# Side-chain changes in a nanobody against a Paramecium glutaredoxin domain-containing protein

The target was a glutaredoxin domain-containing protein from Paramecium, possibly a single domain of it.

Target sequence: MQVLTPADLKSDKKVILYGATHCPYCSKAKALLTSLNVEFEYRGTDVSAQFEKEREALGKHLEYETIPMIFVNNQFIGGNSDLHELHEKGGLLPLLK

Starting nanobody, numbered sequentially along the chain: EVQLLESGGGEVQPGGSLRLSCAASGFAISDYIMSWYRQAPGKQREWVSYIDSDGSTYYAESVKGRFTISRDNAKNTLYLQMSSLRAEDTAVYYCAKLDLYLSRYGKLQTELVWGQGTLVTVKP

All structures and effects on binding described here were computed, and none was tested by experiment.

## 1. Ser56Asp

In the Ser56Asp mutant, the predicted bond with the target was far stronger than in the starting design. Ser56, in the binder's CDR2 loop, had hydrogen-bonded to target Lys97. Aspartate made a salt bridge instead, joining binder Asp52 and Asp54 around the same positive charge. That attraction probably outweighed the loss of binder Tyr58's contacts with the lysine and of a hydrogen bond from the binder's Thr110 backbone to target Lys89. This mutant became the incumbent, the design to build on and compare against.

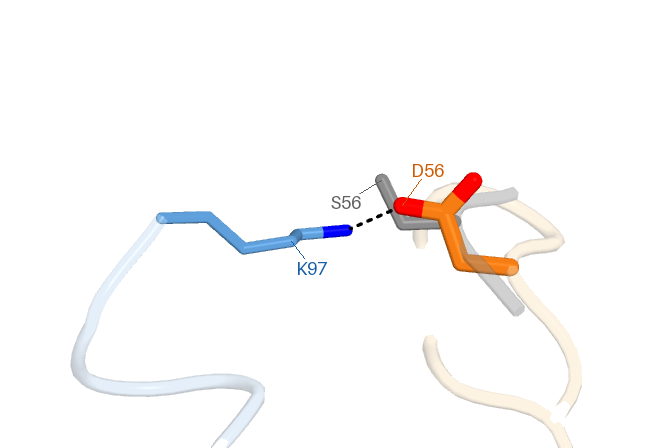
Ser56Asp is shown with the old side chain in gray, the new one in orange and target Lys97 in blue. In every panel, a dashed line is a polar contact in that particular model; the text follows the consensus of the predictions, so the two can differ.

## 2. Asp54Tyr and Lys107Val

Judged against the incumbent, the mutant with Asp54Tyr and Lys107Val had a far looser predicted hold. Asp54 had formed a salt bridge with target Lys97. Lys107, in CDR3, had lain along target strand residues Phe76, Ile77 and Gly78 and paired its charge with Asp82. Both replacements were uncharged, a plausible cause, but the mutant could not be placed reliably on the target. Neither change was kept.

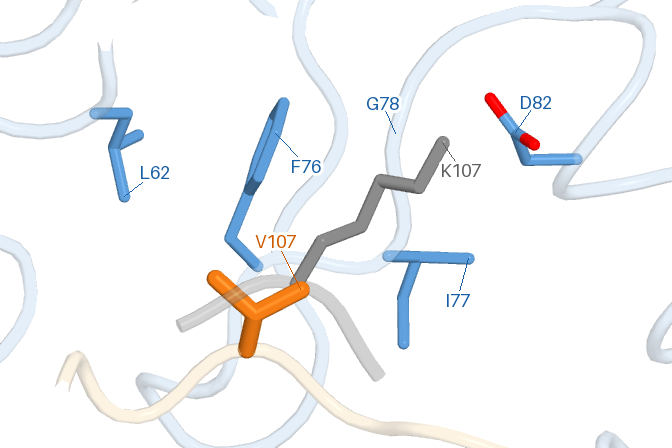
Lys107Val is shown with target Leu62, Phe76, Ile77, Gly78 and Asp82.

## 3. Leu100Met and Leu102Ile

Leu100Met with Leu102Ile gave what was predicted to be a better binder than the incumbent. In CDR3, residue 100 only grazed target Leu86 before and after, while Ile102 packed against target Gln75, which leucine had scarcely reached. The binder's Thr110 backbone also regained its hydrogen bond to target Lys89. A closer fit of the loop may explain the gain, though neither change was tested alone. Both were carried forward.

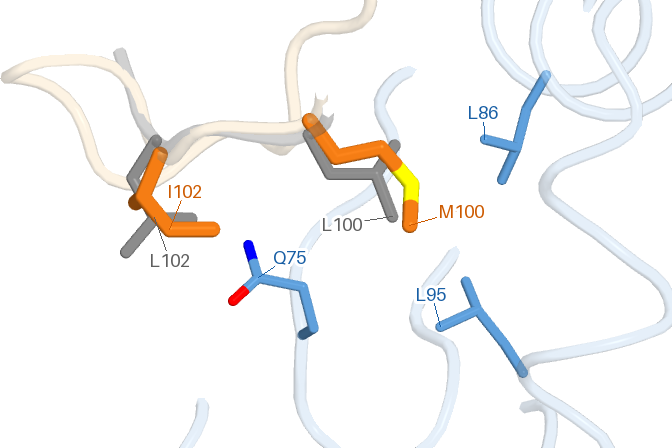
Leu100Met and Leu102Ile are shown with target Gln75, Leu86 and Leu95.

## 4. Leu108Gln

When Leu108Gln was made, predicted binding fell steeply. Leu108, in CDR3, had rested against target Gln75, Ile77 and Leu86, with its backbone hydrogen-bonded to that of Phe76. The mutant gave no dependable complex. Glutamine's polar amide was probably ill suited to this largely hydrophobic spot between strand and helix, and leucine stayed.

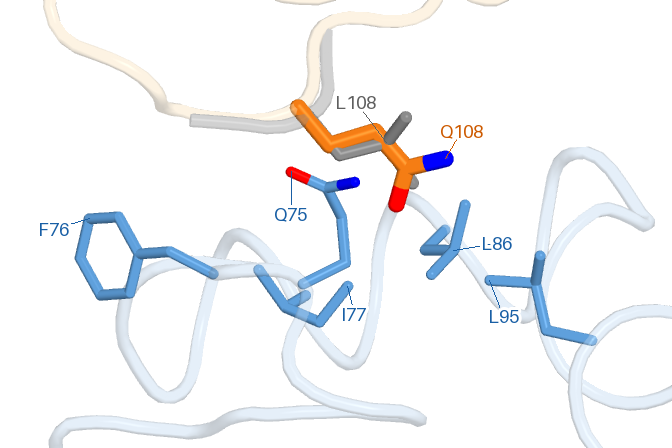
Leu108Gln is shown with target Gln75, Phe76, Ile77, Leu86 and Leu95.

## 5. Tyr50Asp and Tyr105Phe

Tyr50Asp with Tyr105Phe left the nanobody a weaker binder in the prediction. Tyr50, in CDR2, had covered target Gly90 and Pro94, whereas the short aspartate reached only Gly90. In CDR3, either ring at position 105 lay against target Glu63. Lost nonpolar contact with the proline seemed the likelier cause. Binder framework residues Tyr37 and Trp47 gained contacts with target Lys89 and Gly90, respectively, but the incumbent stood.

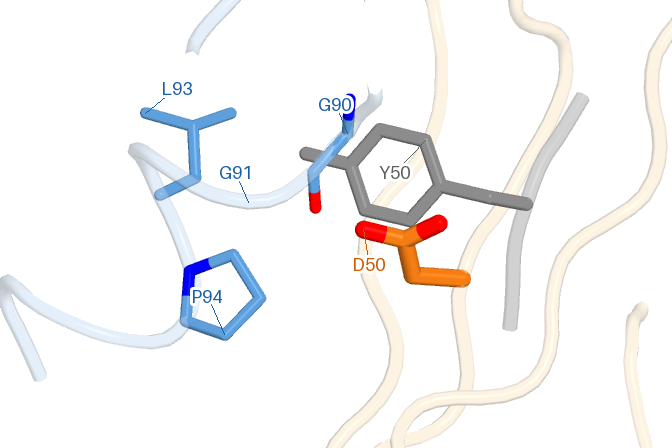
Tyr50Asp is shown with target Gly90, Gly91, Leu93 and Pro94.

## 6. Tyr50Met, Ile102Met and Tyr105Ser

With Tyr50Met, Ile102Met and Tyr105Ser, the modelled bond with the target was stronger than in the incumbent. Unlike aspartate, the flexible, nonpolar Met50 preserved contact with both target Gly90 and Pro94. Met102 only brushed target Gln75 and Phe76, and Ser105 left target Glu63 to skim His61 and Leu62. Binder Gly106 and Leu108 also lost contacts with target Gln75. These thinner contacts did not explain the improvement. All three changes entered the new incumbent.

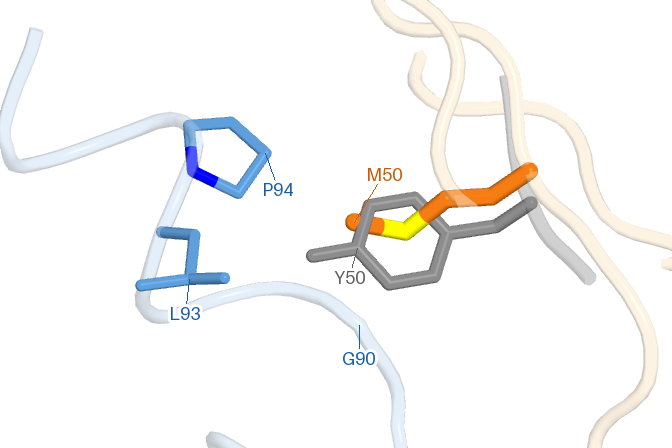
Tyr50Met is shown with target Gly90, Leu93 and Pro94.

## 7. Tyr58Gln, Lys107Val and Thr110His

Compared with the incumbent, the mutant carrying Tyr58Gln, Lys107Val and Thr110His had a much looser computed grip. Gln58 gave up tyrosine's packing on target Pro94. Val107 retained target Phe76 but lost Ile77, Gly78 and the salt bridge to Asp82. His110 preserved the hydrogen bonds to target Lys89 and added packing there and on Glu85 and Leu86. The losses apparently outweighed these and other gains in CDR3, and the changes were dropped.

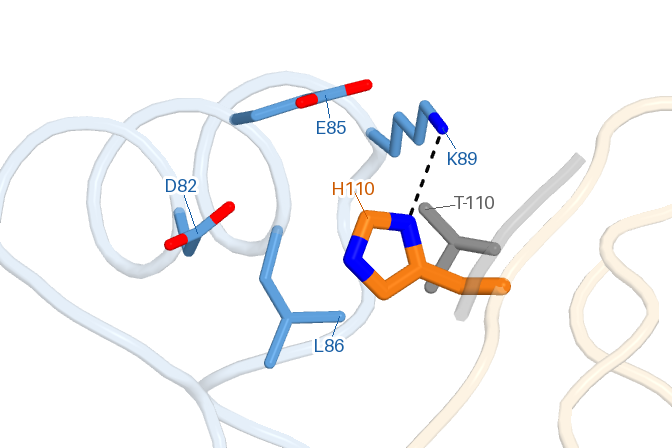
Thr110His is shown with target Asp82, Glu85, Leu86 and Lys89.

## 8. Asp56Tyr, Leu98His and Lys107Leu

Asp56Tyr, Leu98His and Lys107Leu were predicted to make a far poorer binder than the incumbent, which remained in place. The changes removed the charges that had paired with target Lys97 and Asp82, and put a polar ring where Leu98 had leaned on target Lys89. Any of these could have mattered, and the new contacts were too uncertain to interpret.

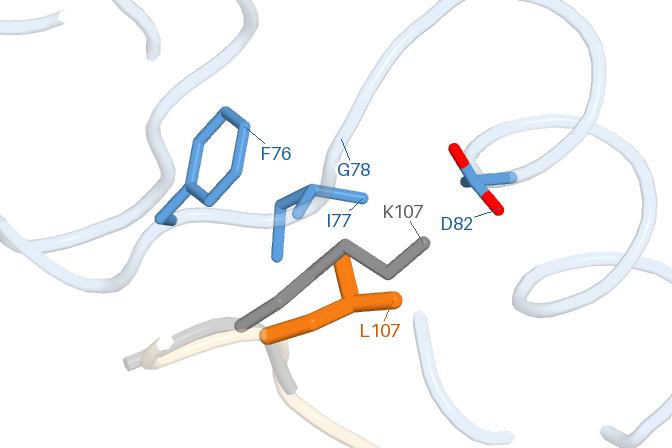
Lys107Leu is shown with target Phe76, Ile77, Gly78 and Asp82.

## 9. Ser105Asp and Leu108Phe

With Ser105Asp and Leu108Phe, computed binding dropped sharply. Ser105 had made only glancing contact with target His61 and Leu62, while Leu108 had nestled against target Ile77 and Leu86. A rigid ring may have crowded that space, although no trustworthy complex emerged and the added charge could also have contributed. Both changes were discarded.

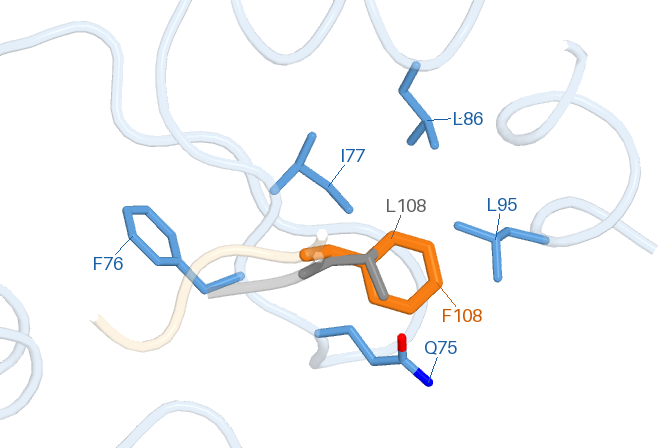
Leu108Phe is shown with target Gln75, Phe76, Ile77, Leu86 and Leu95.

## 10. Asp56Glu and Tyr58Thr

Asp56Glu with Tyr58Thr left a much weaker predicted binder, and the incumbent stayed. Glu56 still formed a salt bridge with target Lys97 and also packed against it. Thr58, however, made no lasting contact where tyrosine had covered target Pro94. Binder Met50 lost target Gly90, while binder Met100 gained target Gly91. Since the charge pair survived, the missing ring was the more obvious suspect, though glutamate's extra length could not be excluded.

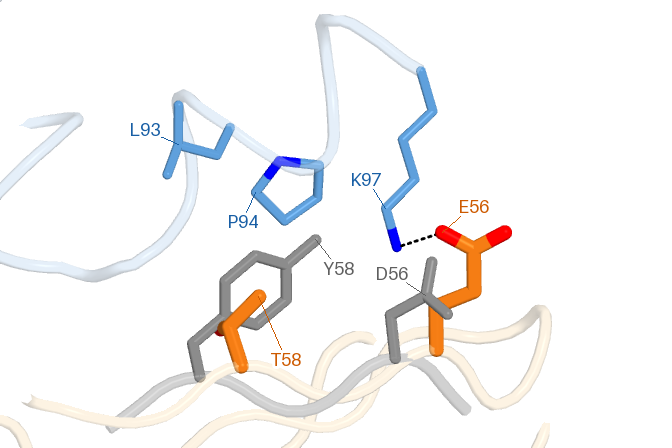
Asp56Glu and Tyr58Thr are shown with target Leu93, Pro94 and Lys97.

## 11. Asp52Asn and Leu98Phe

In the mutant with Asp52Asn and Leu98Phe, the expected bond was far weaker than in the incumbent. Asp52 had packed against target Pro94 and paired with Lys97, and Leu98 had rested on target Lys89. Asparagine keeps aspartate's shape without its charge, while phenylalanine adds bulk. Either might have hurt, but the binding geometry was unresolved. Neither change was retained.

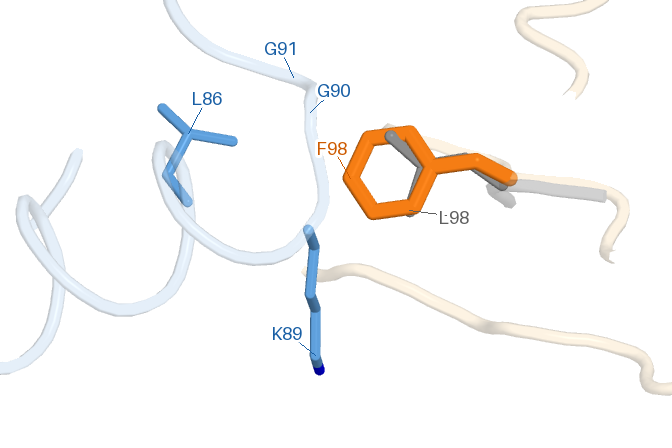
Leu98Phe, laid onto the earlier design's pose, is shown with target Leu86, Lys89, Gly90 and Gly91.

## 12. Asp54Tyr, Asp56Trp and Leu108Met

Against the incumbent, the mutant with Asp54Tyr, Asp56Trp and Leu108Met had a far looser modelled hold and was set aside. Tyr54 found no stable partner, Trp56 merely lay against target Lys97, and even the unchanged binder Asp52 lost its salt bridge. Met108 kept the backbone bond to target Phe76 and contact with Ile77, but traded Leu86 for Leu95. Leaving the target lysine without its acidic partners was probably a major cost.

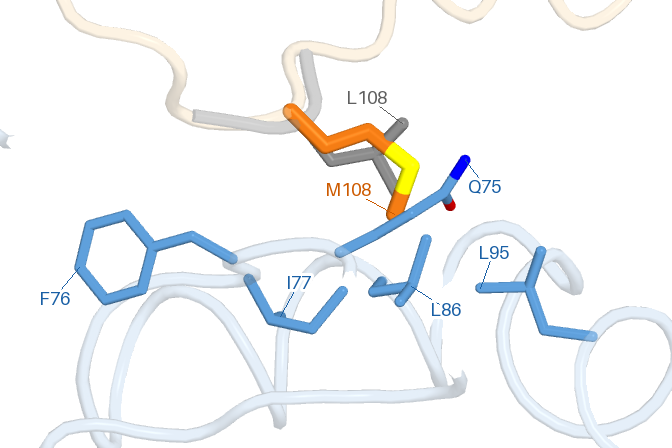
Leu108Met is shown with target Gln75, Phe76, Ile77, Leu86 and Leu95.

## 13. Leu108Trp

Leu108Trp was predicted to give a much poorer binder than the incumbent and was not kept. Leucine had fitted against target Ile77 and Leu86, whereas tryptophan yielded no convincing bound arrangement. Read alongside the glutamine mutant, this suggested that the site needed a suitable size and shape as well as hydrophobicity.

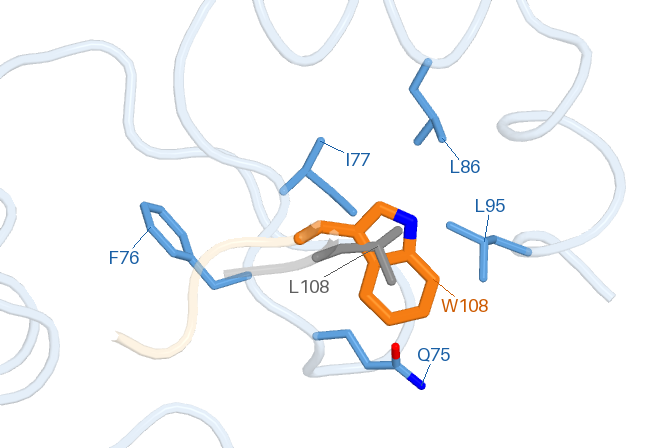
Leu108Trp is shown with target Gln75, Phe76, Ile77, Leu86 and Leu95.

## 14. Glu111Asp

When Glu111Asp was made, predicted binding stayed about the same. Either acid at this CDR3 position only brushed target Lys89, so shortening it probably disturbed little. Binder Asp54 gained packing against target Lys97 without evident benefit. The incumbent kept its glutamate.

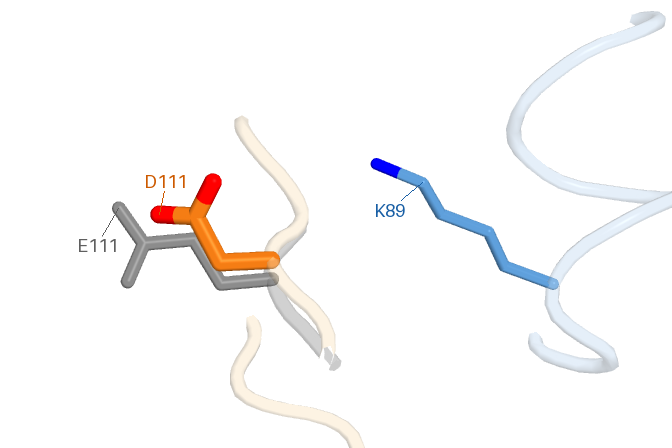
Glu111Asp is shown with target Lys89.

## 15. Ile33Leu, Asp52Ile and Tyr58Trp

Ile33Leu, Asp52Ile and Tyr58Trp left the nanobody a weaker predicted binder. In CDR1, Leu33 only skimmed target Pro94, where isoleucine had packed. Ile52 still met that proline but could not form a salt bridge with target Lys97. Trp58 contacted both of these target residues, and binder Ser105 gained a hydrogen bond to the backbone of target Leu62. These additions apparently fell short of compensating, and the incumbent stood.

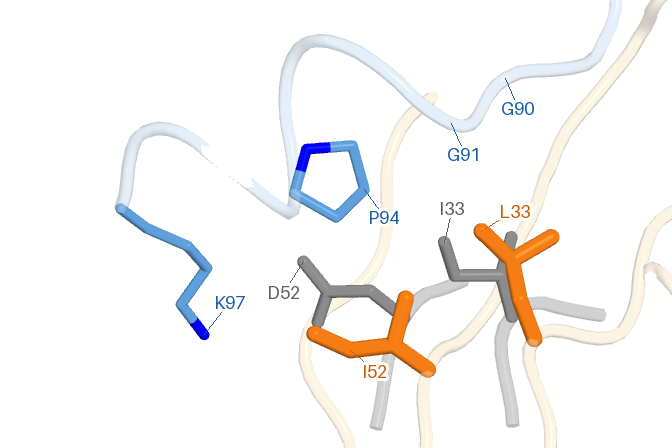
Ile33Leu and Asp52Ile are shown with target Gly90, Gly91, Pro94 and Lys97.

## 16. Ile33Val, Met50Tyr and Ser105Tyr

With Ile33Val, Met50Tyr and Ser105Tyr, the computed bond was weaker than in the incumbent. The shorter Val33 met target Gly90 instead of Pro94. Tyr50 covered both, as methionine had, and Tyr105 returned to target Glu63, while binder Lys107 lost target Gly78. Poorer packing at position 33 may have contributed, but its effect could not be separated from the restored tyrosines. The changes were not adopted.

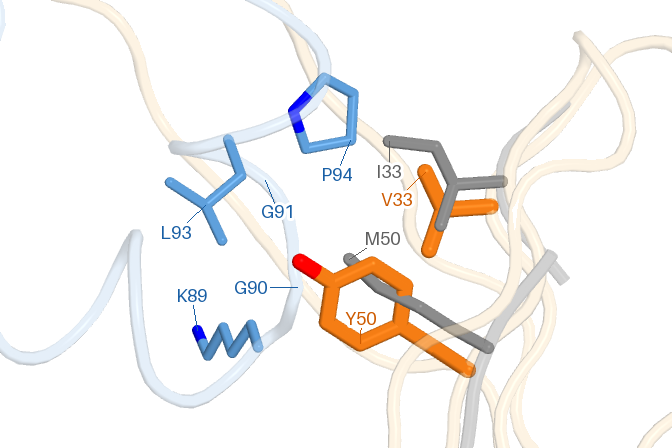
Met50Tyr and Ile33Val are shown with target Lys89, Gly90, Gly91, Leu93 and Pro94.

## The resulting design and the target's preferences

Mutant 6 was the best overall, with far better predicted binding than the start and a confidently modelled interface. It differed from the start by Tyr50Met, Ser56Asp, Leu100Met, Leu102Met and Tyr105Ser.

Final sequence: EVQLLESGGGEVQPGGSLRLSCAASGFAISDYIMSWYRQAPGKQREWVSMIDSDGDTYYAESVKGRFTISRDNAKNTLYLQMSSLRAEDTAVYYCAKLDMYMSRSGKLQTELVWGQGTLVTVKP

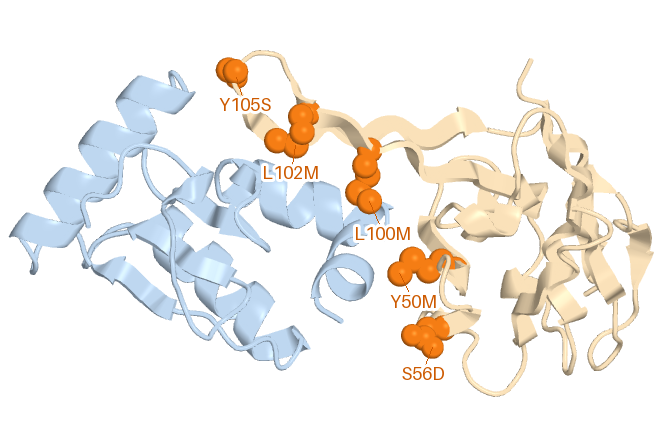
The final complex is shown with the target in pale blue, the binder in pale orange and the side chains that differ from the start as orange spheres.

The predictions favored aspartates at binder positions 52, 54 and 56 around target Lys97, with the clearest evidence at 56. Nearby, they favored covering target Pro94 with the nonpolar surfaces of binder Ile33, Met50 and Tyr58.

In CDR3, they favored a long, positive Lys107 reaching target Asp82 and a medium-sized, hydrophobic Leu108 against target Ile77 and Leu86, its backbone bonded to Phe76. Target Lys89 was held by packing from binder Leu98 and Leu112 and hydrogen bonds from Thr110. Binder positions 100, 102, 105 and 111 tolerated some variation.

The predictions argued against a polar or bulky aromatic residue at binder position 108. Less directly, because those changes came in combination, they also argued against removing the salt-bridging charges or shrinking the side chains over target Pro94.